# Pairing a minibinder with a strand of an S33 serine aminopeptidase

The target was a serine aminopeptidase S33 domain-containing protein from Opitutae, possibly just one domain of it. The site centred on a strand that runs into a glycine-rich loop, flanked by helices bearing nonpolar side chains.

Target sequence: MIKKGFWKSSGALFLLILMIEPSHASEFREVAFETDDGGTIFGNLYGEGSHAVVLAHGRAFNKESWQEQALEMRNQGLQVLAIDFRGYGKSKPGKKGKTLELDVLAAIDYLKGEGAERVSLLGASMGGGAV

Starting minibinder, 87 residues: MEHYVQFSPKFDGFQALVDVDDGPYFVIDRVPEEKDGVLTRQASGIRKDKATGKLVPATVDVTVDRENRTVTLKVEDLPPVILRQKN

Predicted starting complex, target first:
Amino acid sequence: MIKKGFWKSSGALFLLILMIEPSHASEFREVAFETDDGGTIFGNLYGEGSHAVVLAHGRAFNKESWQEQALEMRNQGLQVLAIDFRGYGKSKPGKKGKTLELDVLAAIDYLKGEGAERVSLLGASMGGGAV
Amino acid sequence: MEHYVQFSPKFDGFQALVDVDDGPYFVIDRVPEEKDGVLTRQASGIRKDKATGKLVPATVDVTVDRENRTVTLKVEDLPPVILRQKN
């Protein structure tokens, strides 16, 4: 008597071949949100999850510098938001000028509005030339 | 996820991860100044307000000890948070 499971194996392989796409450029969406001082911050948002991480670049970098790390964190089930600080990329300062902590506070609030229950922050410093 | 620090041998810098509920977070906005092999500076940062539970701006004393591979975050009214490099 012929097993049903033989056809299921063939169908699964066929679907996997048709569904394979390069996806790195499509693995995030660009978002924007306002800071308490009226600035606008842009970020790249990866994945979903109740535990989120804000990635805050160093002075010589930007939100795109995080791409590889963000994908690794997303693959571990984290929601990831890599931000451009005010004055980087499309991000614009508010009335308080160089107040970078407002950008991080706004990112945390954005993620909580998206359903985050726990937020971690990853910051970077470069060779005595910290942000 | 545990909070940690990771030092970079290439760029003479570090990355620090902190859960917002576990202690102050810093945003370094000035070039660090090194004295006696230990780098200490004040930085703009964020802390959890004890009375409201809300995150607020704070001045954070950041101490970087490259020999022991630690970063200490200190806000006057809070216990210090010591970040250690993982192996």

Nothing was tested at the bench: every structure and every effect on binding was a computed prediction.

The binder's second strand lay alongside the target's, with Asp12, Phe14, Ala16, Val18 and Val20 making backbone hydrogen bonds to target Gly127, Ser125, Gly123, Leu121 and Val119, respectively. Binder Ile46, Leu55 and Pro57 rested against the target helix spanning Glu101 to Ile108. Each step made several substitutions in the working design, the best binder up to that point.

## The N-terminus and the periphery

Step 1, M1L with S44P and V75F, gave a worse predicted binder. Binder Met1 had leaned on target Leu78 and made a backbone hydrogen bond to Arg118, whereas the leucine lay against His51. Pro44, like the serine, only grazed target Glu101, and position 75 stayed clear of the target. Elsewhere, binder Val31 reached target Ser125 and two hydrogen bonds appeared, while binder Leu17 left target Ser120. This mixed exchange pointed to no single cause, and the starting sequence remained the working design.

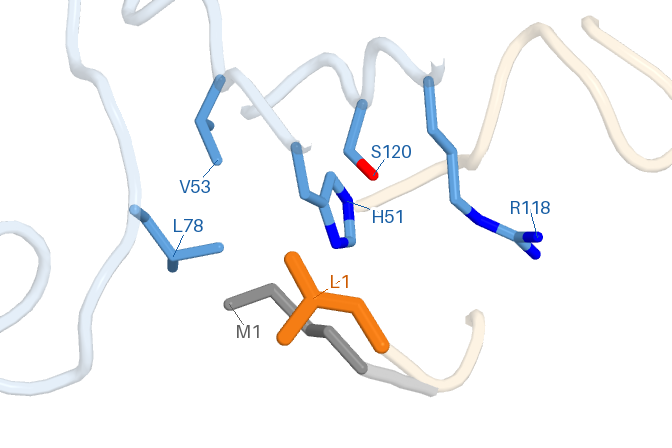
M1L near target His51, Leu78 and Arg118, with the old side chain gray, the new one orange and target residues blue. Dashes in these pictures mark polar contacts in a single prediction; the text follows the consensus of the predictions, so the two can differ.

## The paired strand and its neighbours

Following G13A and F26L in step 2, the binder was expected to bind far less tightly. Its Gly13 had brushed target Ser125, Met126 and Gly127, while Phe26 had no persistent contact. The variant could not be placed reliably on the target. Glycine may have allowed a close approach or a backbone shape that alanine disfavours, though losing Phe26 could also have disturbed the fold.

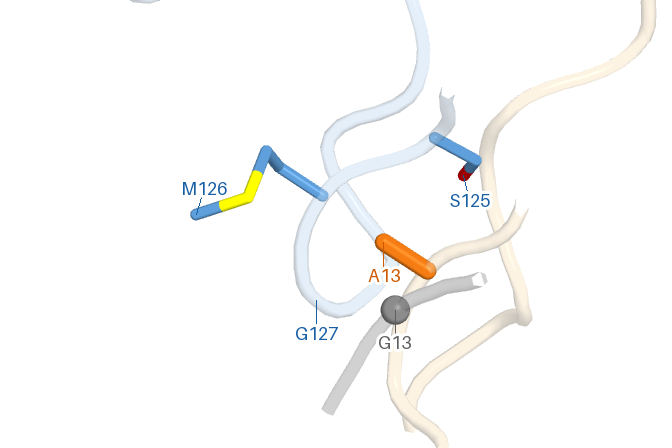
G13A overlaid on the working design's pose, beside target Ser125, Met126 and Gly127.

For step 3, the F14L, D19G and P32H variant, predicted binding deteriorated sharply, leaving no dependable model of the complex. Binder Phe14 had rested on target Ser125, Asp19 had formed a salt bridge with target Arg118, and Pro32 had no lasting contact. Glycine removes that charge pair and forms strands poorly, so both ends of the pairing may have loosened.

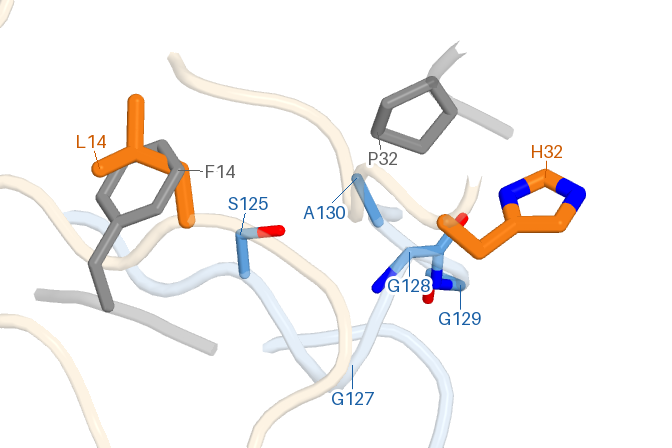
F14L and P32H overlaid on the working design's pose, near target Ser125 and Gly127 to Ala130.

Step 4 combined F14Y, L17N and R30Y, and predicted binding went steeply downward. Binder Leu17 had lain against target Ser120 and Leu122, a partly greasy surface that polar asparagine would suit less well. Tyrosine added a hydroxyl to the ring at 14 and replaced Arg30, which had no regular partner. Without a trustworthy pose, these effects could not be separated.

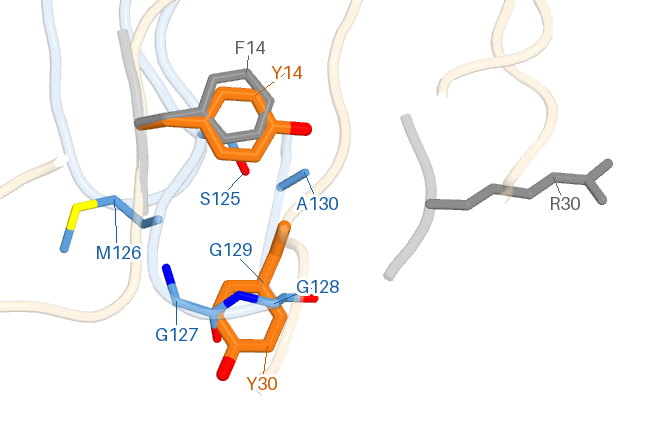
R30Y and F14Y overlaid on the working design's pose, by target Ser125 to Ala130.

Step 5, D19W with I28V and P57L, produced a much worse predicted binder with no convincing placement. Tryptophan could not reproduce the salt bridge to target Arg118, and leucine replaced the compact Pro57 ring that had sat on target Glu101 and Leu105. Binder Ile28 had made no consistent contact. The lost charge pair was again a plausible contributor.

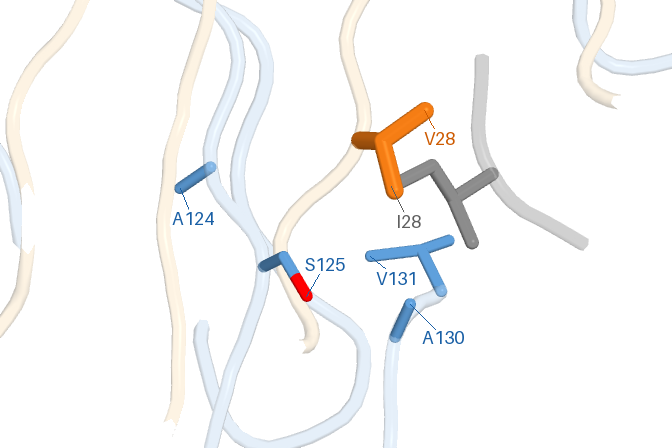
I28V overlaid on the working design's pose, near target Ala124, Ser125 and Ala130.

With V20D, Y25L and S44T in step 6, binding was expected to be far weaker, and the pose became uncertain. Binder Val20 had covered target Val119 and Leu121, with Tyr25 also on Leu121, while Ser44 had only skimmed target Glu101. Pressing a carboxylate into that nonpolar patch while removing an aromatic neighbour was probably costly.

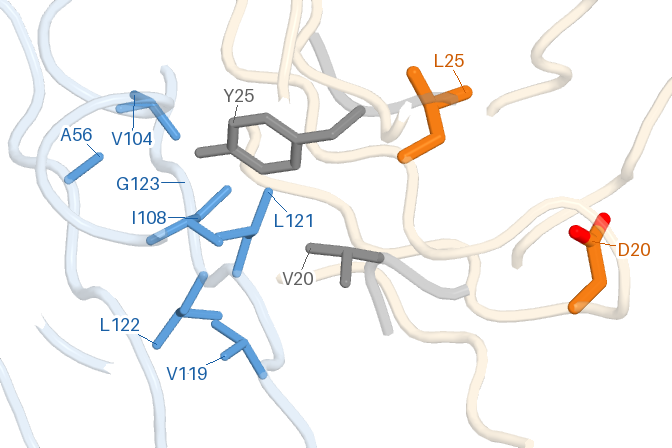
V20D and Y25L overlaid on the working design's pose, around target Ile108, Val119 and Leu121.

In step 7, with G13E, D19A and R30K, predicted binding fell heavily and no reliable complex emerged. R30K conserved the charge, but the other substitutions put a side chain at the binder's Gly13 and removed its acidic partner for target Arg118. Both echoed earlier losses, although neither was tried alone. The working design was still the starting one.

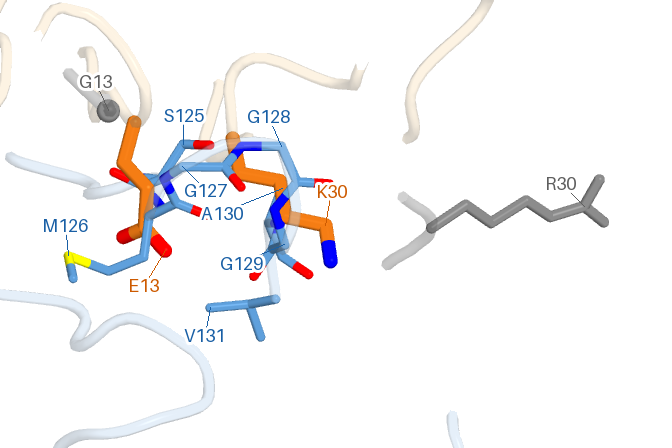
G13E and R30K overlaid on the working design's pose, along target Ser125 to Val131.

## The margins of the site

Step 8 paired H3D with S44P, and predicted binding moved strongly upward. Neither histidine nor aspartate at binder position 3 held a target contact, and Pro44 touched target Glu101 as lightly as the serine had. The only gain was binder Val31 against target Ser125, also seen in step 1, so the contacts did not explain the improvement. Proline may have stiffened the binder, but H3D could equally have mattered. Both substitutions entered the working design.

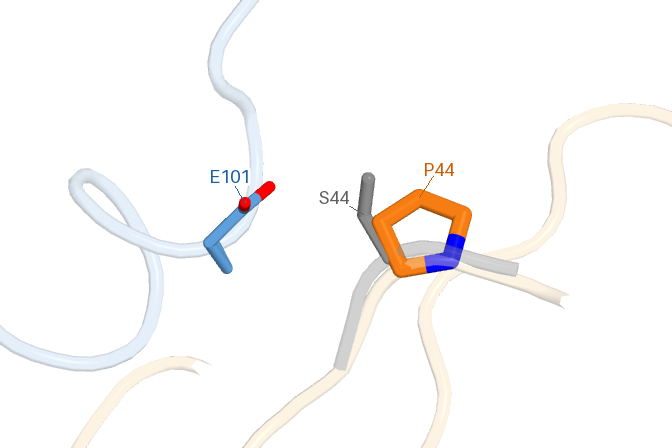
S44P beside target Glu101.

Step 9, F14D with L55G, yielded a far worse predicted binder whose position was unresolved. It removed the binder's aromatic ring from target Ser125 and its leucine from target Ile108. Aspartate and glycine offer little nonpolar surface and are poor strand formers, so packing and fold may both have suffered.

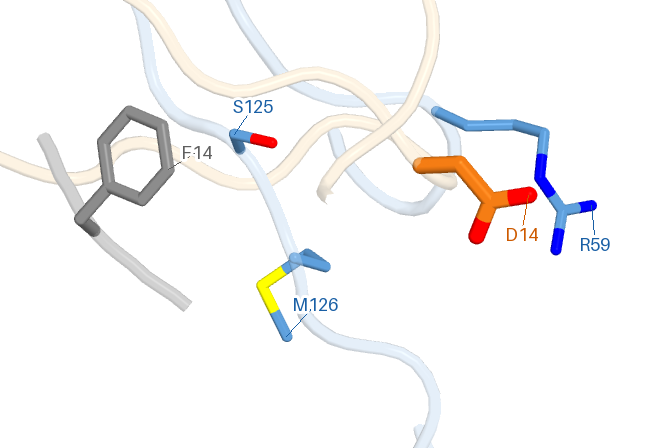
F14D overlaid on the working design's pose, near target Arg59, Ser125 and Met126.

Following M1L, I28Q and R84P in step 10, the binder was expected to bind more tightly. Its Ile28 had just reached target Ala124, whereas the longer glutamine lay against Leu100, presumably using its methylene groups. Leu1 again traded target Leu78 and Arg118 for His51, and position 84 stayed out of contact. Gln28 was an appealing explanation, but an unproven one. All three were carried forward, leaving V75F as the only substitution from step 1 not to recur in a predicted gain.

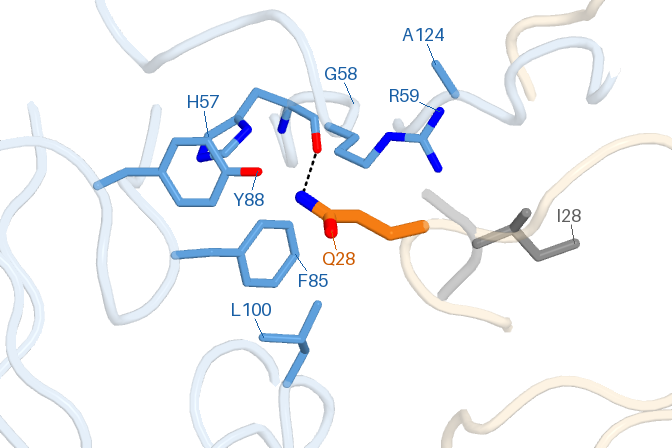
I28Q among target Phe85, Leu100 and Ala124.

## The helix face and adjoining loops

For step 11, the F11M, Y25F and I46L variant, predicted binding persisted about unchanged. Binder residue 11 shifted from target Met126 to Gly127. Phe25 lacked the hydrogen bond that Tyr25 had by then made to the target Gly123 backbone, but kept Leu121 and added Ile108. Residue 46 gave up target Leu121, kept Leu105 and gained Glu101 and Val104. With further contacts gained and lost nearby, these similar side chains seemed to repack to little net effect. The working design stayed as it was.

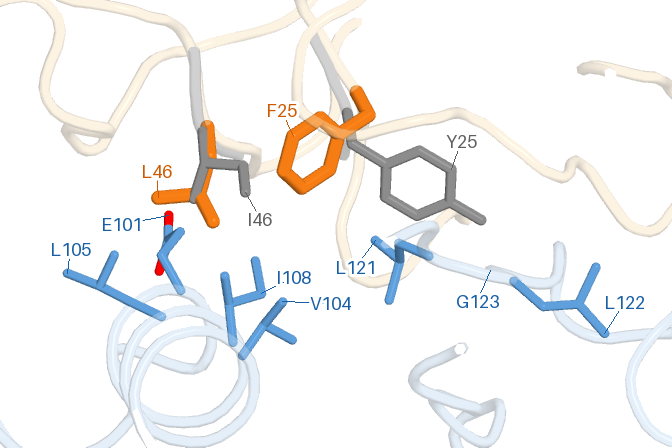
I46L and Y25F near target Val104, Leu105, Ile108 and Leu121.

Step 12 introduced D12Q and P57V, and predicted binding showed no clear movement. Gln12 lost the backbone hydrogen bond to target Gly127, merely brushing it and Gly128. Val57 kept target Glu101 but left Leu105, while binder Leu55 picked up Leu105 and Ile46 reached Glu101. The terminal hydrogen bond thus looked dispensable here, and neighbours may have compensated on the helix. Neither substitution was kept.

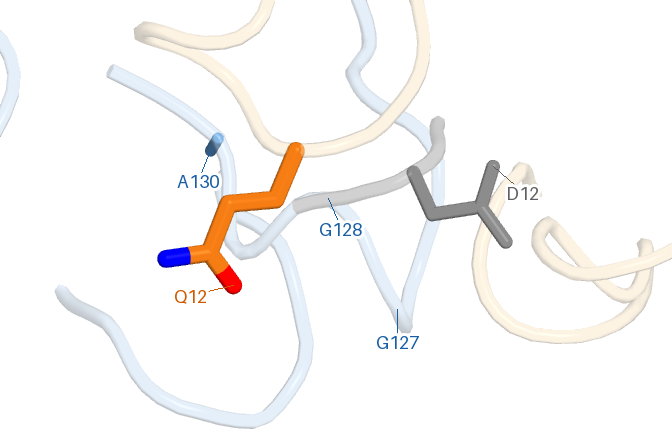
D12Q beside target Gly127, Gly128 and Ala130.

Step 13, Q28W with I46V, gave a worse predicted binder. Tryptophan retained the glutamine's contact with target Leu100 and added Gly58, Arg59 and Phe85. However, the shorter Val46 held only target Leu105, losing Leu121, and binder Gln15 came away from target Trp66. The indole may have displaced its neighbours, or valine may have underfilled its space. In either case, touching more residues was not enough.

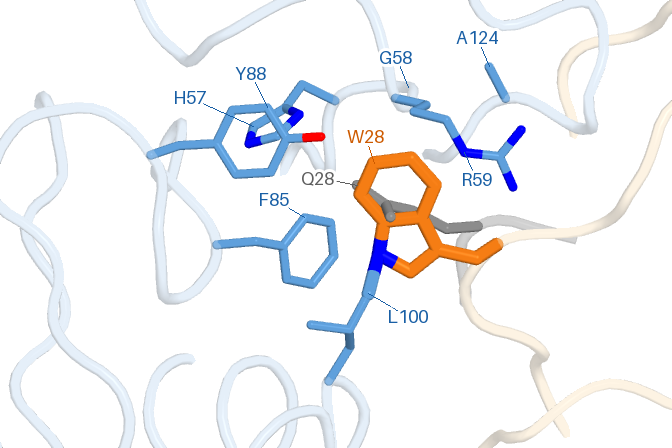
Q28W among target Gly58, Arg59, Phe85 and Leu100.

## The strand's centre and the packing beside it

After A16E and P44E in step 14, the binder was expected to bind much less tightly and had no credible pose. Its Ala16 had paired with target Gly123, where a long, charged side chain might not fit. Glu44 would also have brought a like charge near target Glu101 while undoing the proline from step 8.

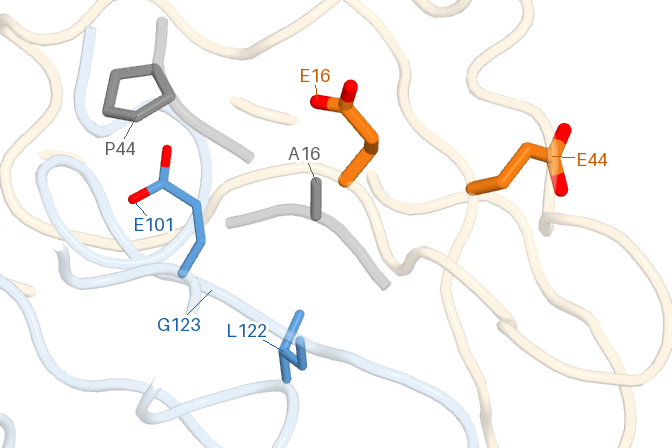
A16E and P44E near target Glu101, Leu122 and Gly123.

With L17P and F26S in step 15, predicted binding deteriorated severely, and the complex could not be modelled with confidence. Binder Leu17 had covered target Ser120 and Leu122, and Phe26 now rested on target Ser125. Both positions lost nonpolar bulk, and proline would probably also distort the middle of the paired strand.

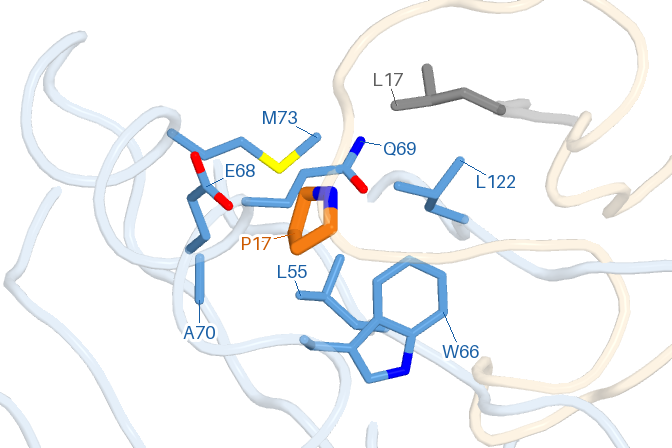
L17P overlaid on the working design's pose, near target Trp66, Met73 and Leu122.

Step 16 made Y25G and P57G, and predicted binding dropped a long way, with no secure placement. The glycines removed the binder's rings from target Leu121 and from Glu101 and Leu105, along with the hydrogen bond to Gly123. Since Phe25 and Val57 had each appeared in tolerated variants, lost packing and added flexibility were likelier causes than the missing hydroxyl.

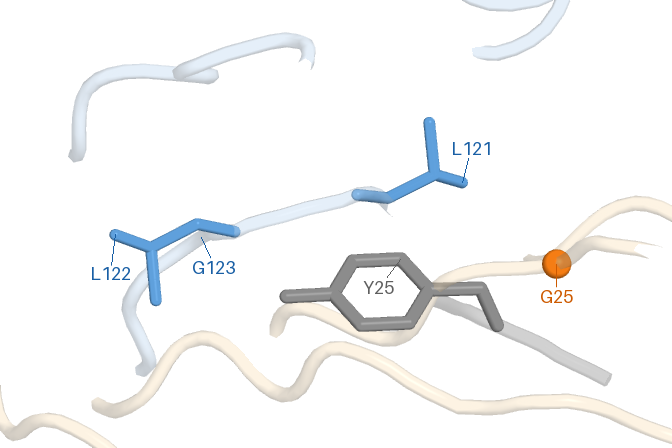
Y25G overlaid on the working design's pose, beside target Leu121, Leu122 and Gly123.

## What this target wants from a binder

The best design came from step 10 and carried M1L, H3D, I28Q, S44P and R84P. It was predicted to bind far better than the start, with a confidently modelled interface.

Final sequence: LEDYVQFSPKFDGFQALVDVDDGPYFVQDRVPEEKDGVLTRQAPGIRKDKATGKLVPATVDVTVDRENRTVTLKVEDLPPVILPQKN

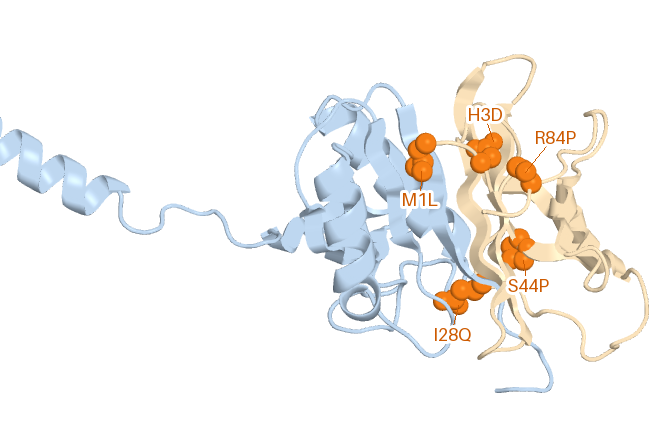
The final complex, with the target pale blue, the binder pale orange and side chains differing from the start as orange spheres.

The predictions favoured an intact binder strand, with Phe14, Ala16, Val18 and Val20 hydrogen-bonded to the target backbone from Ser125 to Val119. Along it, they favoured glycine at 13, phenylalanine at 14, a small residue at 16, nonpolar side chains at 17 and 20, and Asp19 opposite target Arg118. Every variant altering one of those six positions fared far worse, though always with other substitutions present.

Beside the strand, they favoured an aromatic residue at binder position 25 over target Leu121, retention of Phe26, and nonpolar packing on the target helix from isoleucine or leucine at 46, leucine at 55, and proline or valine at 57. Positions 11 and 12 appeared more forgiving. Asp3 with Pro44, and Leu1 with Gln28 and Pro84, were supported only as groups.

The predictions argued against proline or added charge in the strand's packed positions, glycine in place of packing side chains, and extra bulk adopted merely because it touches more of the target.